Student: The target is YhbY, an RNA-binding ribosome assembly protein from Eubacteriales. Its site spans helices, loops and a bit of strand, with many charged side chains. The binder is a 90-residue helical minibinder.

Target sequence: MAINGNQRAYLRAEANSLDSLLHIGKDDVNENIITELDNLLRTRELVKVTVLKTNTTPIKELANDLAEKTAADIVQVIGRKFVLYKFSEELAKKGKTIYNL

Starting binder: SLRAQSRALFNELRELEFELYRNPNLSSSEKRRLYYRMAKLAYKLAYIYAYIFSEEDKKNGKPDGSVAKAVFKITMNRYKHYLEWAKEQQ

Folding the sequences together gives this model.
């Protein structure tokens, strides 16, 4: 694991105030969802996702799948929401990383 | 297995990311070595992911491999950036 328990706890606290930036509905995981999530992770680092009730995939399975495909860490899975974290090298090169791990 | 190998490469790449960006004591030469190593890992990972997710796409009714192509492109972009950043170290 790239993030430890203390880092995960910090990110969970930060995530409490986030709005969901991505909603996954009836459509399964596709190129557009992966590309959009990758873009969000590169610019925001910490991203909350809501899985609409029209999607029947178990939430933890979906979170694991997208985390793998975007090279992100799972921070939290609660209800029909999950939170991913990915360190942004792009922001780091500019000295603009958002979360202090 | 290829899944196990992909997870190991993923984890090693993440550890190098943290070393690179959290260690204030790295010299330019050390950063350059880390970036080259990260590039090598990303390159290997991109091709393993292309295979794994192409097989998954077939099982999911996507024989043209659209998910695999997206993941490959994302991972290859990481490779290209790491090479670029390695070359920028002085």
């Amino acid at each position: 694991m790239a993030i430890n328990g203390n880092q995960r706890a910090y990110l969970r606290a930060e995530a409490n105030s986030l709005d969901s930036l991505l909603h996954i509905g009836k459509d399964d995981v596709n190129e557009n969802i992966i590309t959009e999530l990758d873009n969000l992770l590169r610019t925001r680092e910490l991203v909350k996702v809501t899985v609409l009730k029209t999607n029947t995939t178990p939430i933890k399975e979906l979170a694991n799948d997208l985390a793998e495909k975007t090279a992100a860490d799972i921070v939290q899975v609660i209800g029909r929401k999950f939170v991913l974290y990915k360190f942004s090298e792009e922001l780091a090169k500019k000295g603009k990383t958002i979360y202090n791990l | 297995s290829l899944r196990a190998q992909s997870r190991a490469l993923f984890n090693e790449l993440r550890e190098l990311e943290f070393e690179l960006y959290r260690n204030p004591n790295l010299s330019s030469s050390e950063k350059r070595r880390l970036y080259y190593r990260m590039a090598k890992l990303a390159y290997k990972l991109a091709y393993i992911y292309a295979y794994i997710f192409s097989e998954e796409d077939k099982k999911n009714g996507k024989p043209d491999g659209s998910v695999a192509k997206a993941v490959f492109k994302i991972t290859m972009n990481r490779y290209k950036h790491y090479l670029e950043w390695a070359k920028e170290q002085q």

Tutor: All structures and binding outcomes here come from computation, not measurement. Each step mutates the working design, meaning the best binder so far. Residues belong to the binder unless marked as the target's.

Student: Take R14K+R78K. Arg14 in helix 1 touches target Ala2 and forms a salt bridge with target Asp73. Arg78 in helix 3 sits near the similarly charged target Lys86.

Tutor: Predicted binding is improved, and both mutations are kept. Lys14 only grazes target Phe87 here, while Lys78, still near target Lys86, gains a salt bridge to target Glu89. That pairing may explain the gain, though neither mutation is tested alone.

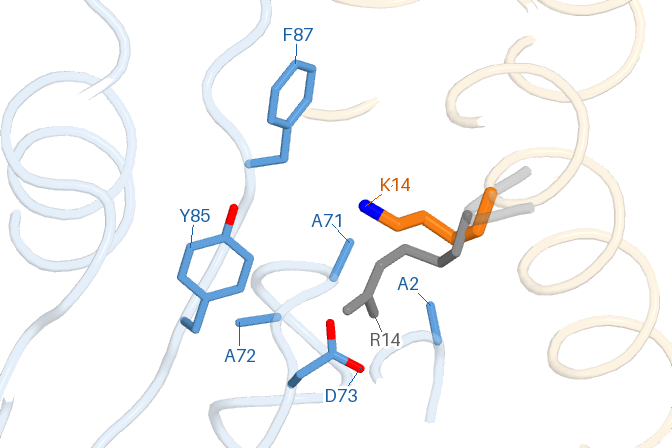
R14K near target Ala2, Asp73 and Phe87, with the old side chain gray, the new one orange and target residues blue. These views use one predicted model apiece and draw its polar contacts as dashes; a bond that most other predictions lack is treated as absent in the text.

Student: What about R3E+F10M+E56M+E88D? Arg3, Glu56 and Glu88, one per helix, pair with target Glu68, Lys69 and Lys93 respectively. Phe10 rests on target Ala71.

Tutor: Predicted binding is greatly reduced, and the binder cannot be placed reliably. Disturbing three charge pairs together is a plausible cause.

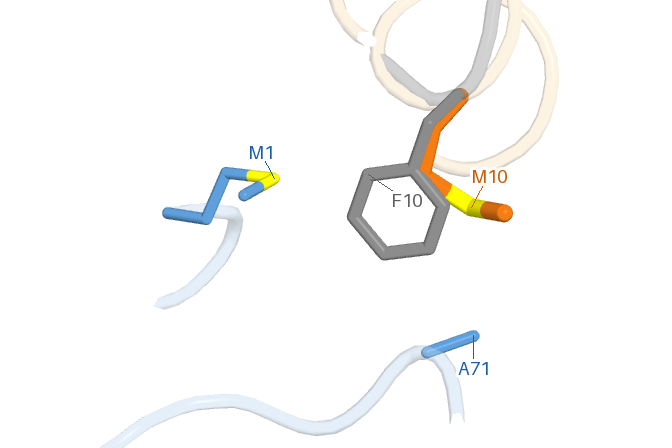
F10M overlaid on the earlier pose, beside target Met1 and Ala71.

Student: And E15A+E17Q, in helix 1? Glu15 has no lasting contact, while Glu17 lies against target Phe87 and Glu89.

Tutor: These are expected to help, and they join the working design. Ala15 remains uninvolved. Gln17 keeps both contacts and hydrogen-bonds to target Glu89, so the neutral amide probably relieves repulsion between two acids.

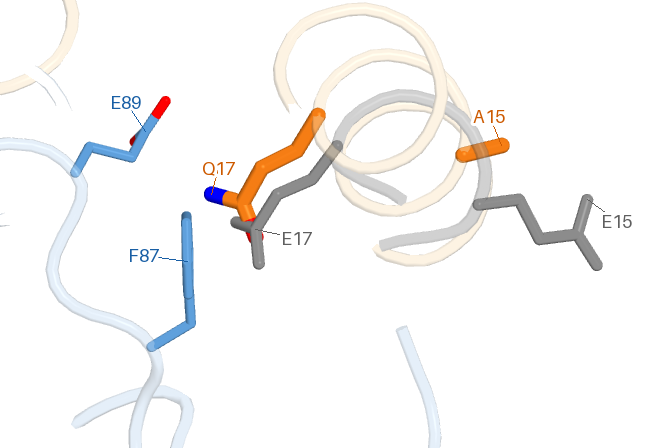
E15A+E17Q with target Phe87 and Glu89.

Student: How does R3Y+K14E+F18Y+K62L fare? Arg3 pairs with target Glu68, and Lys14 now with target Asp73. Phe18 has no steady partner, and Lys62, in a loop, hydrogen-bonds to the backbone of target Val29.

Tutor: It is predicted to weaken binding sharply. Both salt bridges and the loop's bond disappear, and Tyr18 stays unengaged. Glu14 bonds to the backbone of target Met1 but sits near target Asp73, which likely repels it.

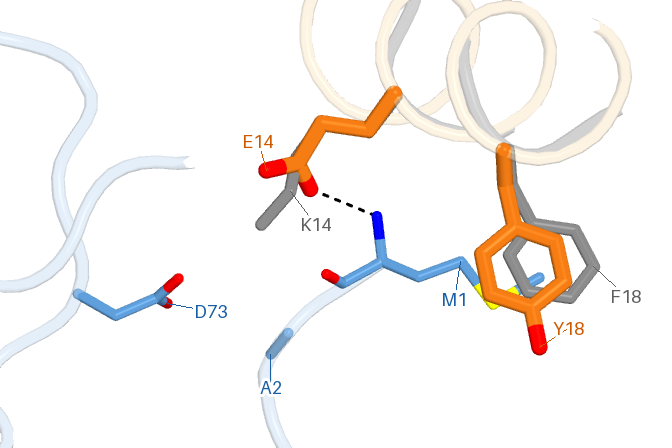
K14E+F18Y with target Met1, Ala2 and Asp73.

Student: Consider R3E+Q17E+V71E+K78L. Arg3 pairs with target Glu68, Gln17 and Lys78 engage target Glu89, and Val71 leans on target Lys69.

Tutor: This is expected to hurt badly, and no trustworthy arrangement emerges. Adding three acids while removing two bases probably clashes with this largely acidic surface.

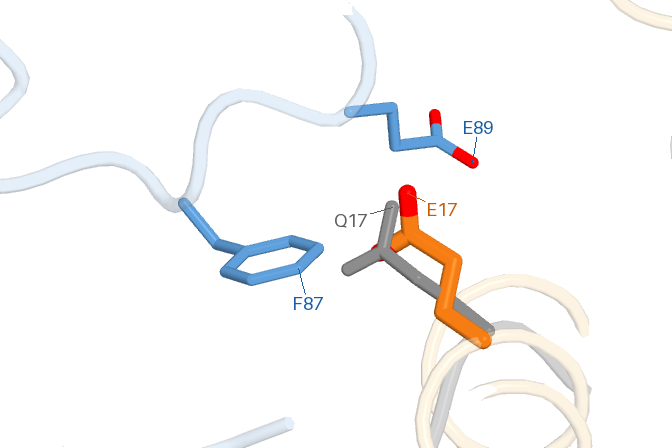
Q17E overlaid on the earlier pose, beside target Phe87 and Glu89.

Student: What of K14L+E56L? Lys14 touches target Met1 and pairs with target Asp73. Glu56 pairs with target Lys69, near target Asp65.

Tutor: Predicted binding is much reduced, with no dependable placement. Leucine can sustain neither salt bridge, which may be why.

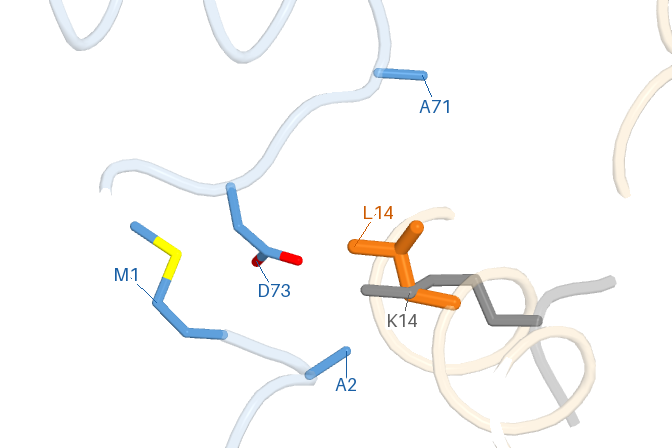
K14L with target Met1, Ala2, Ala71 and Asp73.

Student: Then E56D+K62I+K78L+W85R? Glu56 pairs with target Lys69, Lys62 bonds to target Val29, and Lys78 pairs with target Glu89. Trp85, late in helix 3, covers target Glu89 and Lys93.

Tutor: Predicted binding is reduced, and the binder shifts. Arg85 takes over the bridge to target Glu89, but Ile62 and Leu78 make only glancing contact. Asp56 loses its partner, perhaps because aspartate is one carbon too short.

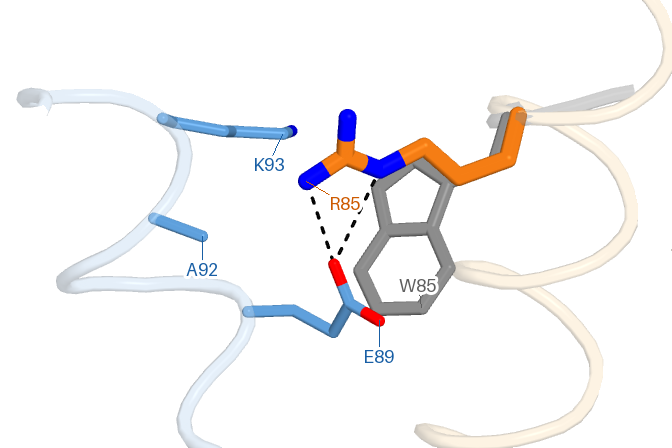
W85R near target Glu89, Ala92 and Lys93, with the old binder overlaid on the new pose.

Student: How about R3M+F53I+V67A+Y82F? Arg3 and Phe53, from helix 2, meet target Glu68. Val67 nestles among target Val29, Asn30, Ile34 and Lys69, and Tyr82 hydrogen-bonds to target Glu89.

Tutor: The set is predicted to weaken binding greatly. The binder sits differently, with Met3 on target Asn16, Ile53 and Ala67 near target Arg12, and Phe82 unengaged. Smaller hydrophobic groups and missing polar bonds may leave the original site poorly anchored.

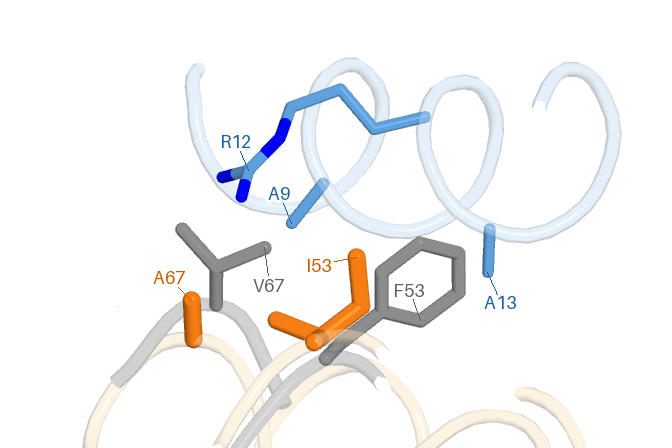
F53I+V67A near target Ala9, Arg12 and Ala13, with the old binder overlaid on the new pose.

Student: What does F10Y+Y82R do? Phe10 contacts target Ala71, while Tyr82 lies against target Glu89 and bonds to it.

Tutor: It is expected to hurt considerably. Tyr10 bonds to the backbone of target Ala71 and Ala72, and Arg82 pairs with target Glu89. However, the binder shifts and Lys78 loses its own bridge, so the new bonds may displace better ones.

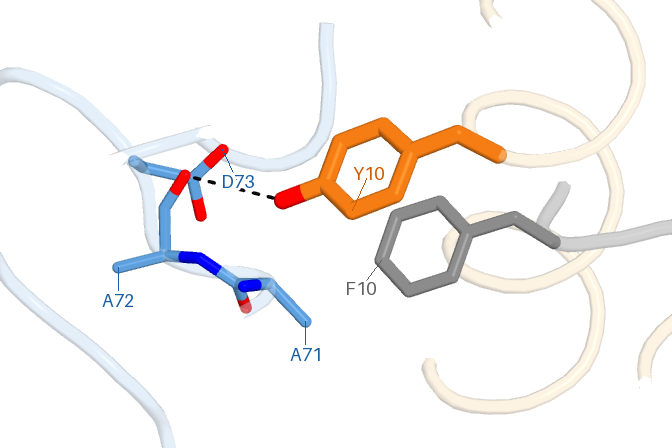
F10Y with target Ala71, Ala72 and Asp73.

Student: And F10V+R22Y+F53E+Y82K? Phe10 touches target Ala71, Arg22 bonds to the backbone of target Leu101, Phe53 covers target Glu68 and Lys69, and Tyr82 bonds to target Glu89.

Tutor: Predicted binding is severely reduced. Without a reliable complex the cause is uncertain, but swapping an aromatic ring for an acid beside target Glu68 looks unfavorable.

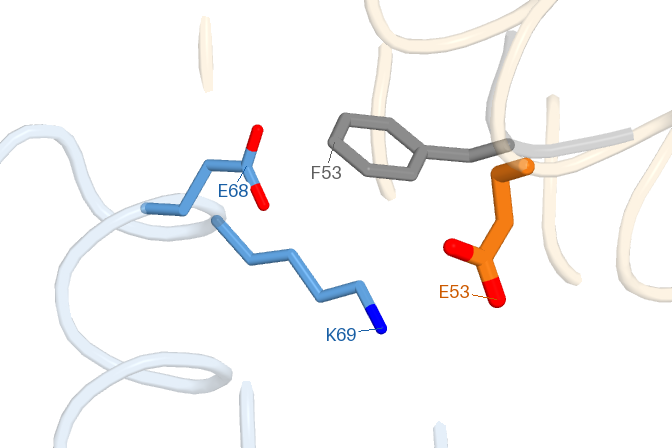
F53E overlaid on the earlier pose, beside target Glu68 and Lys69.

Student: Take R22I+V71Q. Arg22 in helix 1 bonds to target Leu101, and Val71 in helix 3 rests against target Lys69.

Tutor: This pair is predicted to weaken binding markedly. Gln71 keeps the contact and adds a backbone hydrogen bond, while Ile22 lets go. The lost bond, or the cost of stripping water from glutamine, might outweigh that addition.

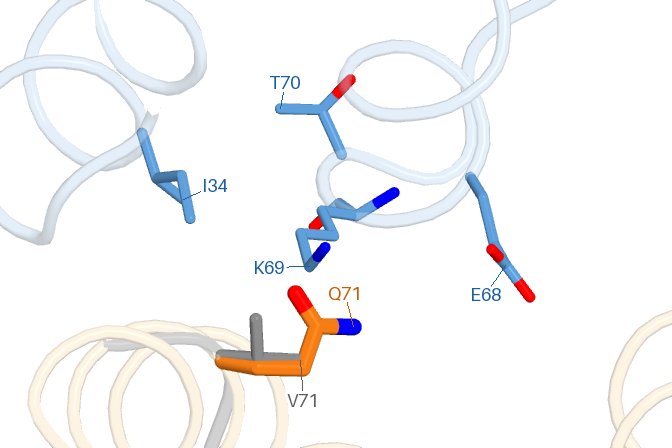
V71Q with target Ile34, Glu68, Lys69 and Thr70.

Student: What about S66P+Y82N, in helix 3? Ser66 brushes target Glu31, and Tyr82 touches and bonds to target Glu89.

Tutor: They are predicted to strengthen binding, and both carry forward. Pro66 settles against target Glu31, and Asn82 retains the hydrogen bond, although Gln17, Tyr21 and Lys62 lose theirs. Proline often suits a helix's start and may steady this one.

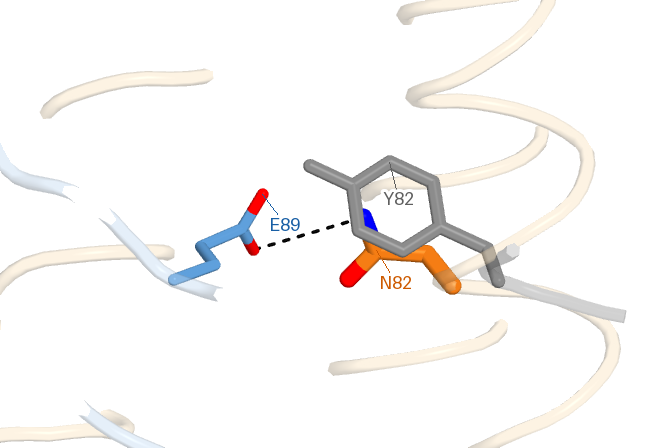
Y82N with target Glu89.

Student: And G65S+H81Q? Neither Gly65 in the loop nor His81 in helix 3 has a steady contact.

Tutor: Predicted binding is essentially unchanged, so the working design stays. Ser65 remains unengaged and Gln81 just reaches target Glu90, probably too lightly to matter.

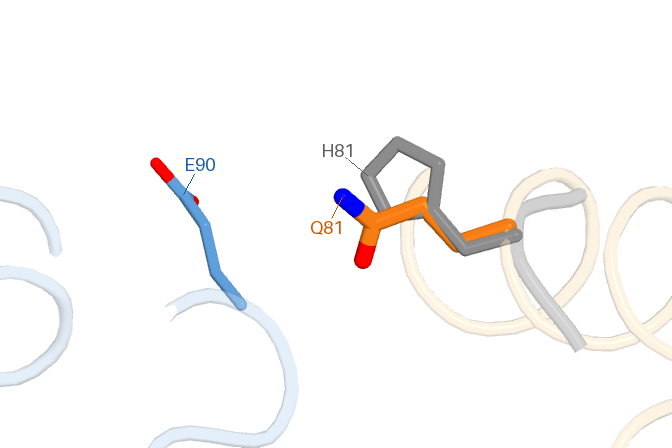
H81Q with target Glu90.

Student: How does R3I+F10Y+E56R+A70P fare? Arg3 and Glu56 pair with target Glu68 and Lys69. Phe10 touches target Ala71, and Ala70 touches target Glu31.

Tutor: It is expected to hurt greatly. Tyr10 adds a backbone bond, Pro70 reaches target Ile34, and Arg56 pairs with target Glu68 as Ile3 disengages. These contacts apparently cannot replace the two original bridges.

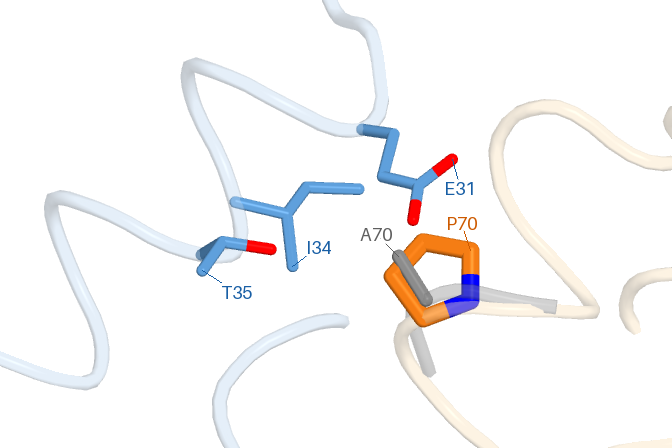
A70P with target Glu31, Ile34 and Thr35.

Student: Consider Q17L+E56W. Gln17 lies on target Phe87 and Glu89, and Glu56 pairs with target Lys69.

Tutor: Predicted binding is strongly reduced. Leu17 keeps both neighbors, and Trp56 presses against target Val29 and Lys69. Hydrophobic bulk seems a poor substitute for polar groups beside these charges.

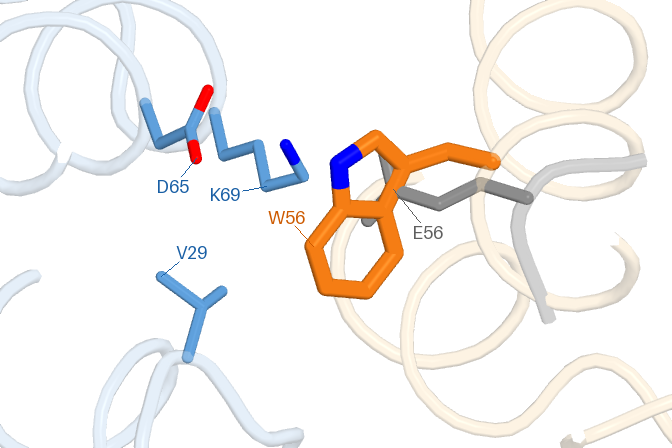
E56W with target Val29, Asp65 and Lys69.

Student: Then Q17Y+Y21F+R22Q+E56Q? Gln17 and Tyr21 both touch target Phe87 and Glu89, with Tyr21 also reaching target Ala92. Arg22 bonds to target Leu101, and Glu56 pairs with target Lys69.

Tutor: This step is predicted to weaken binding substantially. Tyr17 and Phe21 hold only target Phe87, while Gln22 preserves the backbone bond. Gln56 offers a hydrogen bond in place of the salt bridge, so lost packing and charge attraction may both contribute.

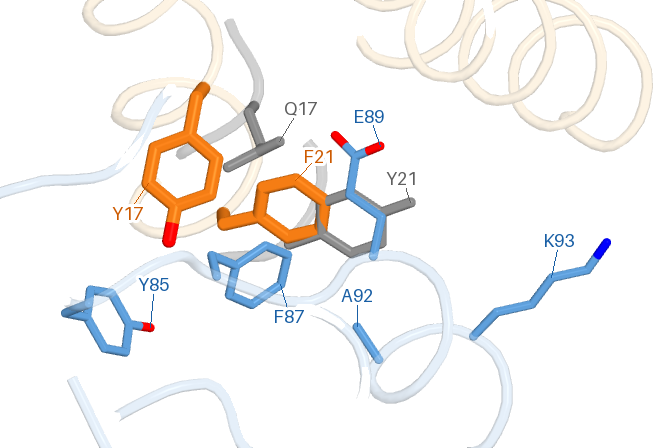
Q17Y+Y21F with target Phe87, Glu89 and Ala92.

Student: What of R22H+N82Y? Arg22 touches and bonds to target Leu101, and Asn82 bonds to target Glu89.

Tutor: Predicted binding is about the same, and the pair is not adopted. His22 skims target Leu101, while Tyr82 both bonds to and rests on target Glu89. Either both mutations are tolerated or their effects cancel.

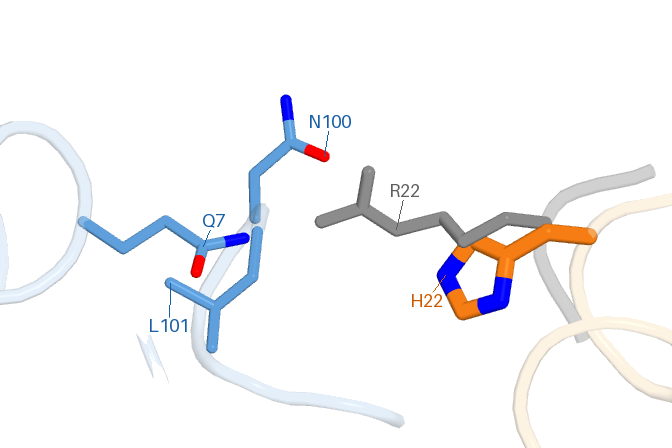
R22H with target Gln7, Asn100 and Leu101.

Student: And F10I+R22H+V67I+K78R? Phe10 touches target Ala71, Arg22 bonds to target Leu101, Val67 contacts target Asn30, Ile34 and Lys69, and Lys78 pairs with target Glu89.

Tutor: Predicted binding is improved, and all four enter the working design. Ile10 makes lighter contact, His22 keeps the backbone bond, and Arg78 keeps the bridge. Ile67 may fill the same niche more fully, and Gln17 regains its hydrogen bond, but the contacts single out no one mutation.

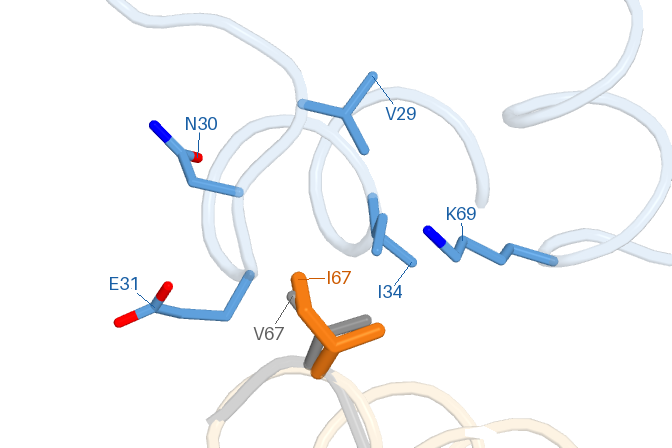
V67I with target Asn30, Ile34 and Lys69.

Student: How about A70S+E88D? Ala70 rests on target Glu31, and Glu88 pairs with target Lys93.

Tutor: That is expected to hurt, so it is dropped. Ser70 adds a hydrogen bond to target Thr35, but Asp88 loses the bridge, plausibly through shorter reach. Gln17 and Asn82 also lose their bonds to target Glu89.

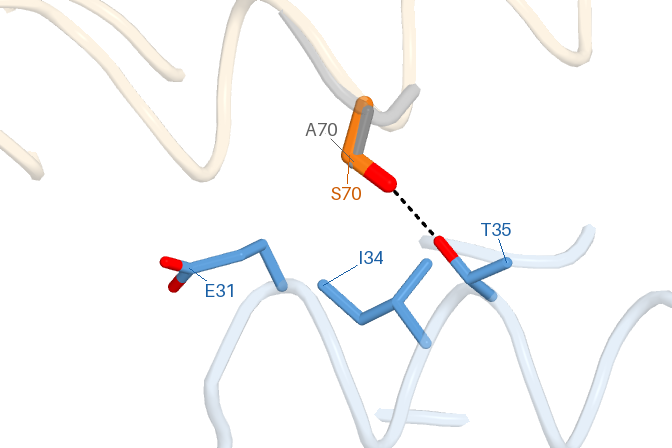
A70S with target Glu31, Ile34 and Thr35.

Student: Which design is best overall?

Tutor: The one carrying F10I+R14K+E17Q+R22H+S66P+V67I+Y82N, with position 78 back at arginine. Its predicted binding is greatly improved over the start, and its interface is modelled with confidence.

Final binder: SLRAQSRALINELKALQFELYHNPNLSSSEKRRLYYRMAKLAYKLAYIYAYIFSEEDKKNGKPDGPIAKAVFKITMNRYKHNLEWAKEQQ

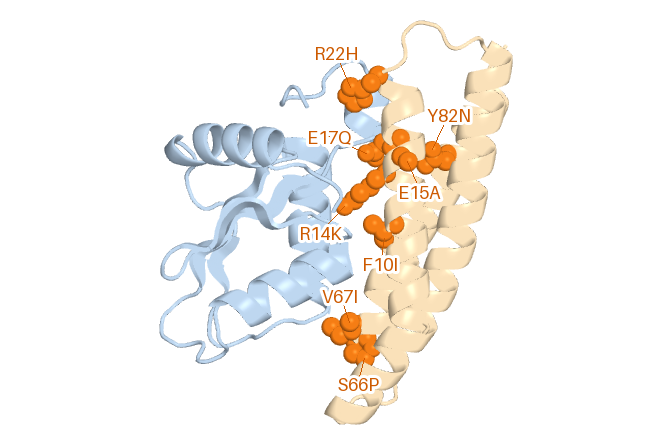
The final complex, with the target pale blue, the binder pale orange and side chains that differ from the start as orange spheres.

Student: So what does this target want from a binder?

Tutor: The predictions favor matched charges: Arg3, Lys14 and a basic residue at 78 facing target Glu68, Asp73 and Glu89, and glutamates at 56 and 88 reaching target Lys69 and Lys93. Around target Glu89 they also favor neutral hydrogen-bond donors, namely Gln17 and asparagine or tyrosine at 82.

For packing, they favor Phe53, Ile67 and Val71 around target Lys69, Pro66 against target Glu31, and the rings of Tyr21 and Trp85 by target Glu89. Position 22 suits a donor to the backbone of target Leu101.

Because the mutations come in groups, these preferences are inferences. The predictions argue against acids facing the target's acids, replacing Arg3 or Glu56, shortening the bridging glutamates, and shrinking the hydrophobic side chains at 53 and 67. They favor preserving established salt bridges over trading them for extra hydrogen bonds or bulk.